Nanobody variants against bacterial LIV-I protein F

Target, LIV-I protein F: MLEVGNLNVRFGATDILRGVQFSVPKGAIVGLIGRNGAGKTTTLRAIMGLVKANGGTLTFDGVNLAKAPSHERTSLGIGYAPEDRRLIPDMTVEENLCVPAWALKARDVQARLDKVYRIIPEAREWAPRRALQLSGGQQKLVAVGRALMTSSRLLMLDEPFEGVAPALSKRIAEVIGQMRGEGLAVILSGADLQHAGAVLDDVYRIDRGQMVA

Starting nanobody (both chains numbered sequentially): EVQLVESGGGVVQPGRSLRLSCAASGFTISDYAMHWVRQAPGKGLEWIGNIFRFGDTYYNPSLKSLVTISRDDSTNTLYLQMNSLRAEDTAIYYCARRKKDPHGTPDPRLSRYWGKGTLVTVSS

This is the structural model for those sequences.
Amino acid sequence: MLEVGNLNVRFGATDILRGVQFSVPKGAIVGLIGRNGAGKTTTLRAIMGLVKANGGTLTFDGVNLAKAPSHERTSLGIGYAPEDRRLIPDMTVEENLCVPAWALKARDVQARLDKVYRIIPEAREWAPRRALQLSGGQQKLVAVGRALMTSSRLLMLDEPFEGVAPALSKRIAEVIGQMRGEGLAVILSGADLQHAGAVLDDVYRIDRGQMVA
Amino acid sequence: EVQLVESGGGVVQPGRSLRLSCAASGFTISDYAMHWVRQAPGKGLEWIGNIFRFGDTYYNPSLKSLVTISRDDSTNTLYLQMNSLRAEDTAIYYCARRKKDPHGTPDPRLSRYWGKGTLVTVSS
């Protein structure tokens, strides 16, 4: 499904990614593990077209992502929940979930929302609350649901467990595992993905912009 | 054809240690995440832990101090070391590997290849 081959990214004179290499099979849940600053976020942003690759290949089901405009990622069925992407605080949980589908002009917003509520029933319970009323961990679970509203083939989650209490981290991992039943491939990034150990199919380690054996 | 064969089960006394083996054929064991899972009588599947392609291991937090997962790439064999066995560790123990094309199911029983299991009985 996704193939990342010898990916290089440079900002000015600084090499950020130096030959990043991995693959995500269809329906697989894959971890990208490394400390902060190792290149995890830059890798996900390069896949989304938010950062320009200076070399290597990015292929999604035969499509060259390096040549595709970044706004086409959602039409390819790629969703992304960045680490720091906060919910819109004055909007309700339900409104936050729907924003990406509205921006996409999707004809099936209610069907997508119903799927998210089936996978994340907590979000249905919180639906009328404004996002600012949720804890940081609850907001992360809603952010997973928001990314799921535009993900039909691949979902990428950057640091989904950072700053989240253990009970809610376990819940997020269960939600991720359920995405396999929806036919979804998933990339998780983090310094430690222990909470997702049972659902992970493969793990790749990155350090200082390079794959570590 | 992918095949996984667990062995090393049997009757053991509480407090003893036991090492289980999983012989893999039809694939190179170091190319996949390999898991250990158990099922106690009348219970659902309980994930024990895994070992990934590059040797990283994750464990169920409730079992972390009692188990160690390793593999021998030269014999294509996965191991589960269990220490300080208790009666509640009585179960059928399985090893598992992800299918290349799991058809999008979240159920690990349907998305993975499984062995036939080996029974461990902890009895005084």

All structures and binding effects here were computed rather than measured, and they may be mistaken.

1. With the binder's arginine 53 changed to aspartate and proline 106 to glutamine, binding was predicted to be poorer. In CDR2, Arg53 had formed a salt bridge with target Asp202 and a hydrogen bond with Tyr204, while Pro106 in CDR3 had rested on target Gly181. The variant could not be placed reliably. An acid facing Asp202 was a plausible cause, though the two mutations were not separated. The starting design remained the incumbent.

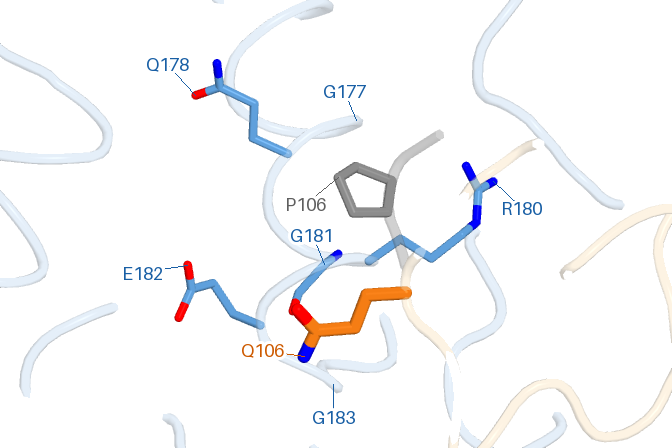
Proline 106 to glutamine, overlaid on the earlier pose, with the old side chain gray, the new one orange and target residues including Arg180 and Gly181 blue. Dashes in these pictures mark polar contacts in a single prediction; the text counts only contacts that most of the models share.

2. Changing histidine 35 to tyrosine and tyrosine 58 to arginine hurt predicted binding. Tyr58 in CDR2 had lain against target Leu193, Gln194, Gly197 and Leu200, hydrogen bonding to the Leu193 backbone. His35 in CDR1 had only grazed target Gly197, Ala198 and Leu200. No dependable pose emerged, but a charge on this largely nonpolar patch, or crowding from the larger ring at 35, could have been responsible.

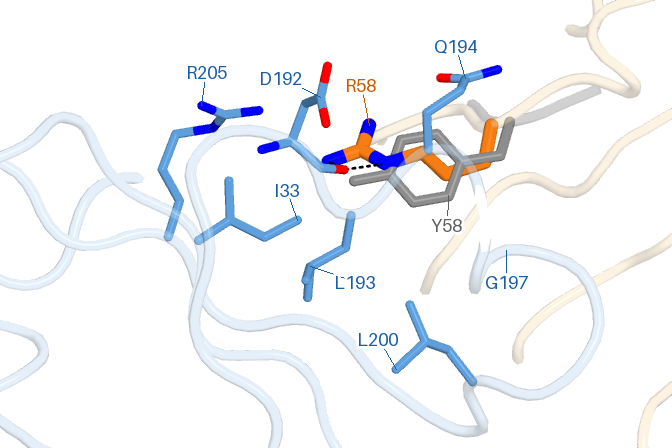
Tyrosine 58 to arginine, with target Leu193, Gln194, Gly197 and Leu200.

3. Mutating histidine 103 to tyrosine and arginine 109 to isoleucine likely favored complex formation, and this variant became the incumbent. Neither CDR3 position held a steady target contact before or after, so direct contacts did not explain the gain. Elsewhere, binder Tyr58 lost its contact with target Leu200, and binder Arg112 no longer sat near target Arg180, which may have eased repulsion.

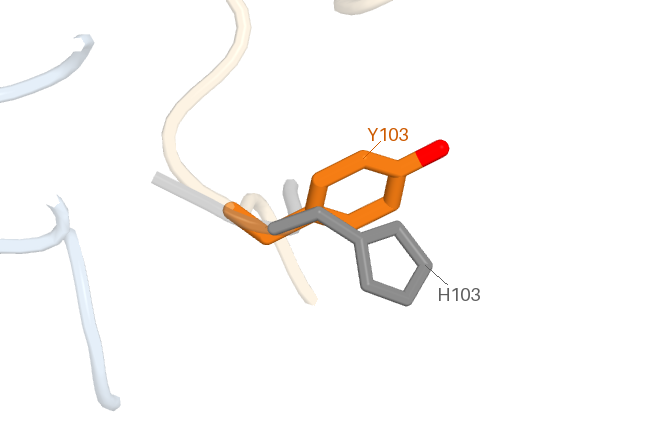
Histidine 103 to tyrosine, with no target residue near enough to draw.

4. The computed effect of tyrosine 58 to phenylalanine, judged against the incumbent, was an improvement, and the mutation was kept. The ring retained target Leu193, Gln194 and Gly197 and added Ile33, Leu200 and Val203. A hydroxyl is costly to bury without a partner, so removing it probably let the ring settle among these hydrophobic side chains. The hydrogen bond to the target's Ala198 backbone also passed from binder Arg112 to Arg98.

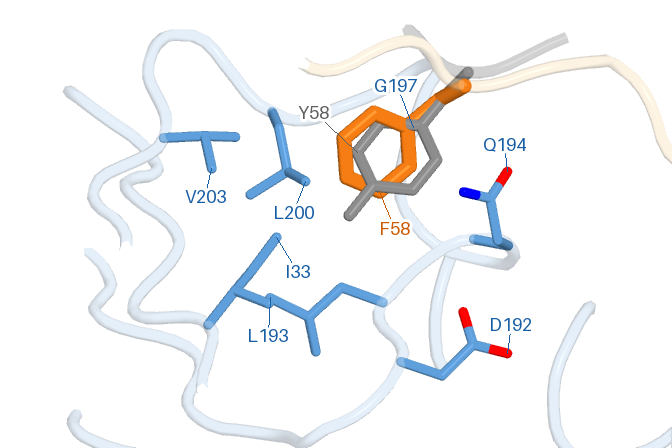
Tyrosine 58 to phenylalanine, with target Ile33, Leu193, Leu200 and Val203.

5. When alanine 33 went to arginine and threonine 57 to leucine, expected binding was far poorer. Binder Ala33 in CDR1 had just brushed target Asp201, and Thr57 in CDR2 had done the same with target Gln194. Arginine near an aspartate looks attractive, yet the variant had no trustworthy pose. There may have been too little room for it, although the leucine could also have been at fault.

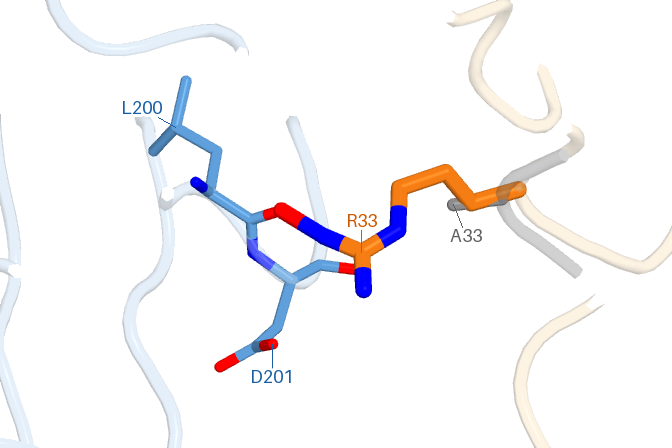
Alanine 33 to arginine, with target Leu200 and Asp201.

6. The phenylalanine 52 to tryptophan change badly hurt modelled binding. Phe52 in CDR2 had lain across target Leu200, Asp201, Asp202 and Val203, where a loop runs into a strand. With tryptophan the complex could not be modelled with confidence, suggesting that the larger double ring did not fit.

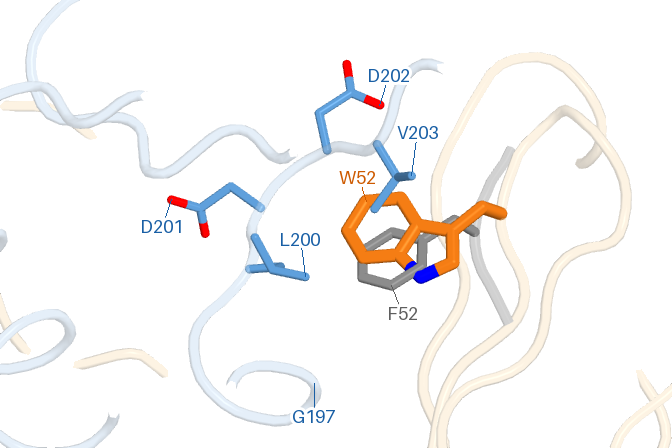
Phenylalanine 52 to tryptophan, with target Gly197 and Leu200 through Val203.

7. Mutating phenylalanine 52 to isoleucine and phenylalanine 54 to leucine likely disfavored complex formation. Ile52 kept target Asp202 and Val203 but lost Leu200 and Asp201, while Leu54 still met target Tyr204. The pose shifted, taking binder Phe58 off target Ile33 and Leu193, and binder Arg98 traded its bond to target Ala198 for contact with Arg180. Shrinking these CDR2 side chains seemed to disturb the packing of their neighbors too.

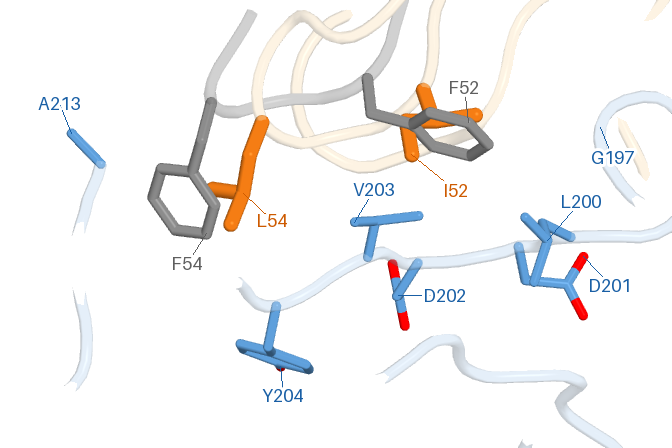
Phenylalanine 52 to isoleucine and phenylalanine 54 to leucine, with target Leu200 through Tyr204 and Ala213.

8. The effect of phenylalanine 52 to isoleucine alone was a large reduction in predicted binding relative to the incumbent. No reliable pose was found, and a branched side chain probably could not replace the flat ring along target Leu200 to Val203. Leu54 had apparently softened the loss in the previous step, for reasons the contacts did not reveal.

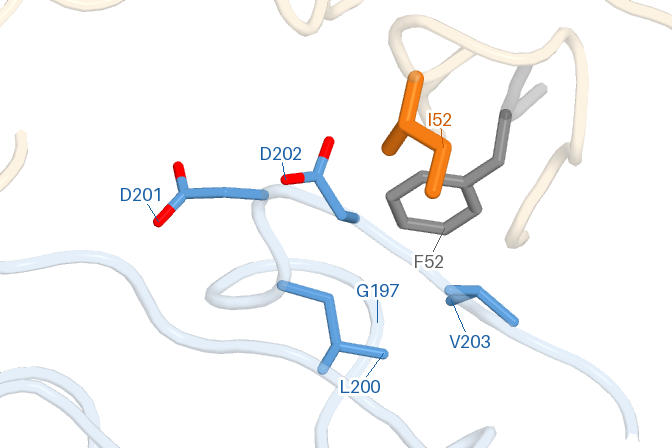
Phenylalanine 52 to isoleucine, with target Gly197 and Leu200 through Val203.

9. With threonine 105 changed to serine, binding was expected to be comparable, and the incumbent stayed. Thr105 in CDR3 had only skimmed target Arg180, and serine made no lasting contact. Binder Arg98 lost its salt bridge to target Asp201 and its bond to Ala198, but also left the like-charged Arg180, so these effects may have offset one another.

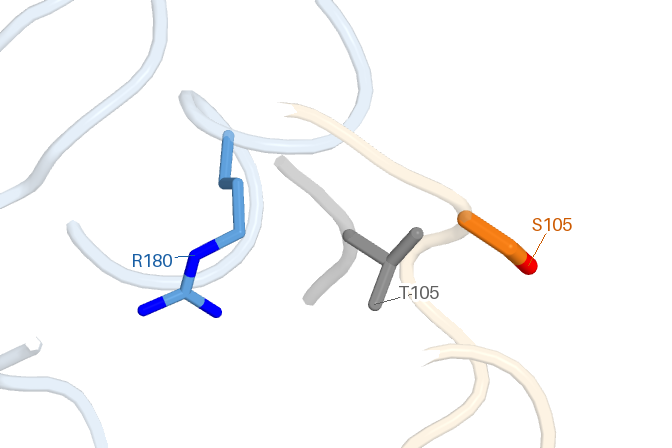
Threonine 105 to serine, with target Arg180.

10. The threonine 57 to proline change hurt computed binding. Both residues made only glancing contact with target Gln194. Binder Arg53 gained packing against target Asp202 and Tyr204, and the bond to target Ala198 moved from binder Arg98 back to Arg112. None of this clearly explained the loss, though proline may have strained the CDR2 backbone beside Phe58.

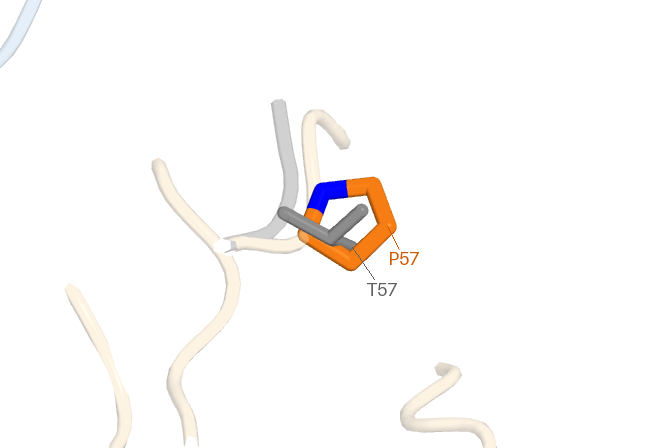
Threonine 57 to proline, with no target residue within drawing range.

11. Mutating arginine 53 to isoleucine and arginine 98 to methionine was predicted to strongly disfavor complex formation. Binder Arg53 had paired with target Asp202 and hydrogen bonded to Tyr204, while Arg98 in CDR3 had paired with target Asp201 and bonded to the Ala198 backbone. The variant lacked a credible pose. Leaving two adjacent acids without positive partners was the probable cost, though each mutation's share was unknown.

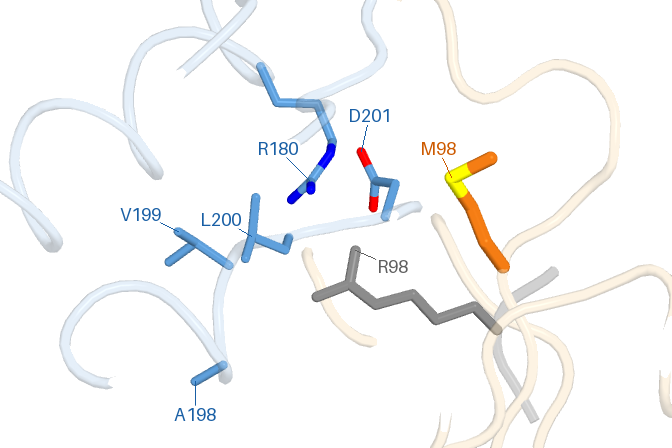
Arginine 98 to methionine, with target Arg180, Ala198 and Asp201.

12. The modelled effect of proline 102 to alanine and threonine 105 to aspartate was a large improvement over the incumbent, and both were carried forward. Ala102 gave up the proline's faint contact with target Lys26, and Asp105 still only grazed target Arg180. The clearer change was at binder Tyr103, which left target Lys26 for Pro25, Ala28 and Asp201. Removing the proline may have let CDR3 rearrange, and an acid may have suited Arg180, but no salt bridge appeared there and neither mutation was tested alone. The gain came despite binder Phe58 losing target Leu200 and binder Arg98 losing its bond to target Ala198.

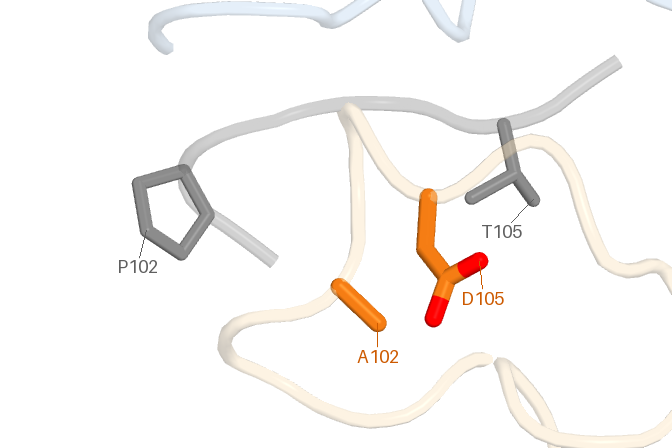
Proline 102 to alanine and threonine 105 to aspartate, with the old binder overlaid on the new pose and no target residue close enough to draw.

13. When serine 111 went to glycine and arginine 112 to aspartate, binding was predicted to be poorer. Position 111 had no steady target contact either way, and Asp112 lost the arginine's light touch on target Ala198. Binder Pro106 came off target Gly181 while binder Pro108 met Val199 on the target, hinting that CDR3 had adopted a less useful shape.

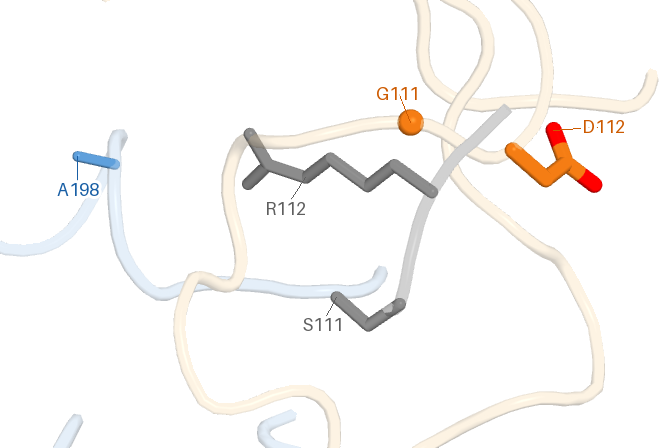
Serine 111 to glycine and arginine 112 to aspartate, with target Ala198.

14. Changing phenylalanine 58 to asparagine and aspartate 105 to serine severely hurt predicted binding. Asn58 kept only target Gly197, abandoning Ile33, Leu193, Gln194 and Val203, whereas position 105 remained at the fringe of target Arg180. Lost hydrophobic packing was the likelier cause, although removing the charge at 105 may have contributed.

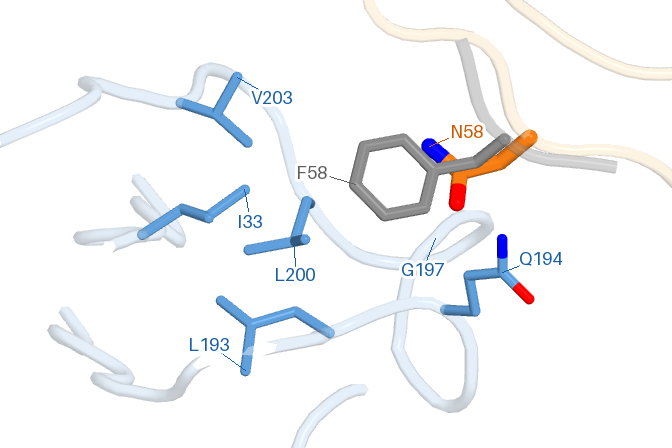
Phenylalanine 58 to asparagine, with target Ile33, Leu193, Gly197 and Val203.

15. Mutating phenylalanine 58 to serine and aspartate 105 to glutamine likely disfavored complex formation by a wide margin. Ser58 and the backbone of binder Thr57 both hydrogen bonded to target Gln194, and Gln105 stayed in marginal contact with target Arg180. The new polar bonds apparently could not make up for losing the ring and the acid together.

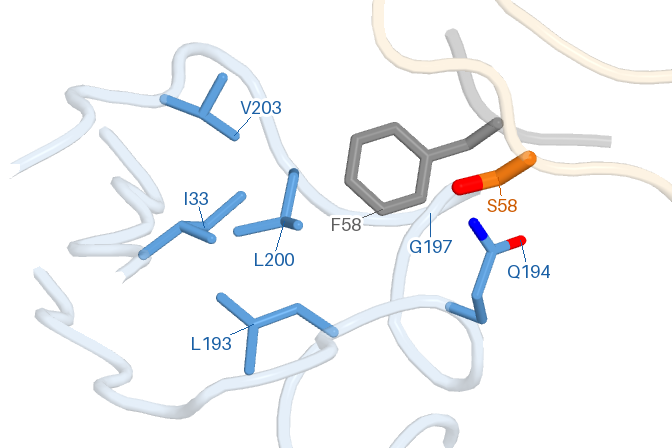
Phenylalanine 58 to serine, with target Ile33, Leu193, Gln194 and Val203.

16. Against the incumbent, the effect of phenylalanine 52 to leucine was a reduction in computed binding. Leu52 held target Asp202 and Val203 but not Leu200 or Asp201. Although binder Phe58 regained target Leu200, binder Arg53 lost its bond to target Tyr204, and binder Tyr103 slipped off target Pro25 and Asp201. Hydrophobicity alone again seemed insufficient at this position.

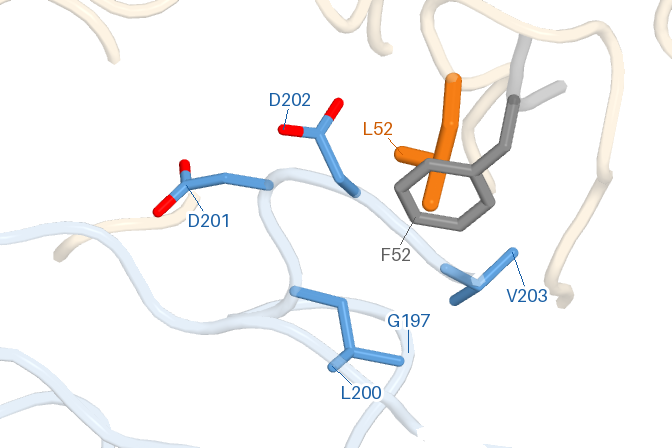
Phenylalanine 52 to leucine, with target Gly197 and Leu200 through Val203.

The best design overall came from step 12 and was predicted to bind far better than the start. It carried tyrosine 58 to phenylalanine, proline 102 to alanine, histidine 103 to tyrosine, threonine 105 to aspartate and arginine 109 to isoleucine.

Final nanobody: EVQLVESGGGVVQPGRSLRLSCAASGFTISDYAMHWVRQAPGKGLEWIGNIFRFGDTFYNPSLKSLVTISRDDSTNTLYLQMNSLRAEDTAIYYCARRKKDAYGDPDPILSRYWGKGTLVTVSS

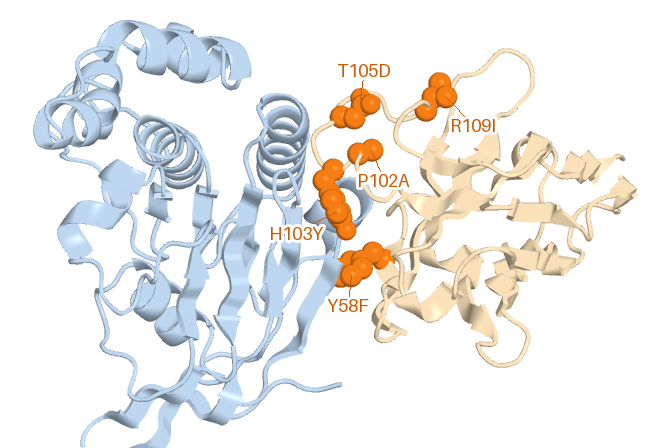
The whole final complex, with the target pale blue, the binder pale orange and side chains that differ from the start as orange spheres.

Against this target, the predictions favored an interface carried mainly by CDR2. Phenylalanine was the best residue tried at binder position 52, lying along target Leu200 to Val203, and at 58, covering the hydrophobic patch of target Ile33, Leu193 and Val203. Complementary charges flanked these rings, with binder Arg53 on target Asp202 and binder Asp56 on target Arg205, while binder Phe54 covered target Tyr204 and Ala213. Framework Trp47 rested on target Gly197 and Ala198, and binder Asn50 bonded to that glycine's backbone, though Trp47, Asn50 and Asp56 were never varied.

In CDR3, the predictions favored Tyr103 with Ile109 and Ala102 with Asp105, each supported only as a pair. That combination left the tyrosine against target Pro25, Gly27, Ala28 and Asp201, and binder Pro106 on target Gly181. They disfavored a larger ring or an aliphatic side chain at 52, and proline at 57. Paired mutations also fared poorly when they put a charged or small polar residue at 58, added bulk at 33 and 57, or removed the arginines at 53, 98 or 112.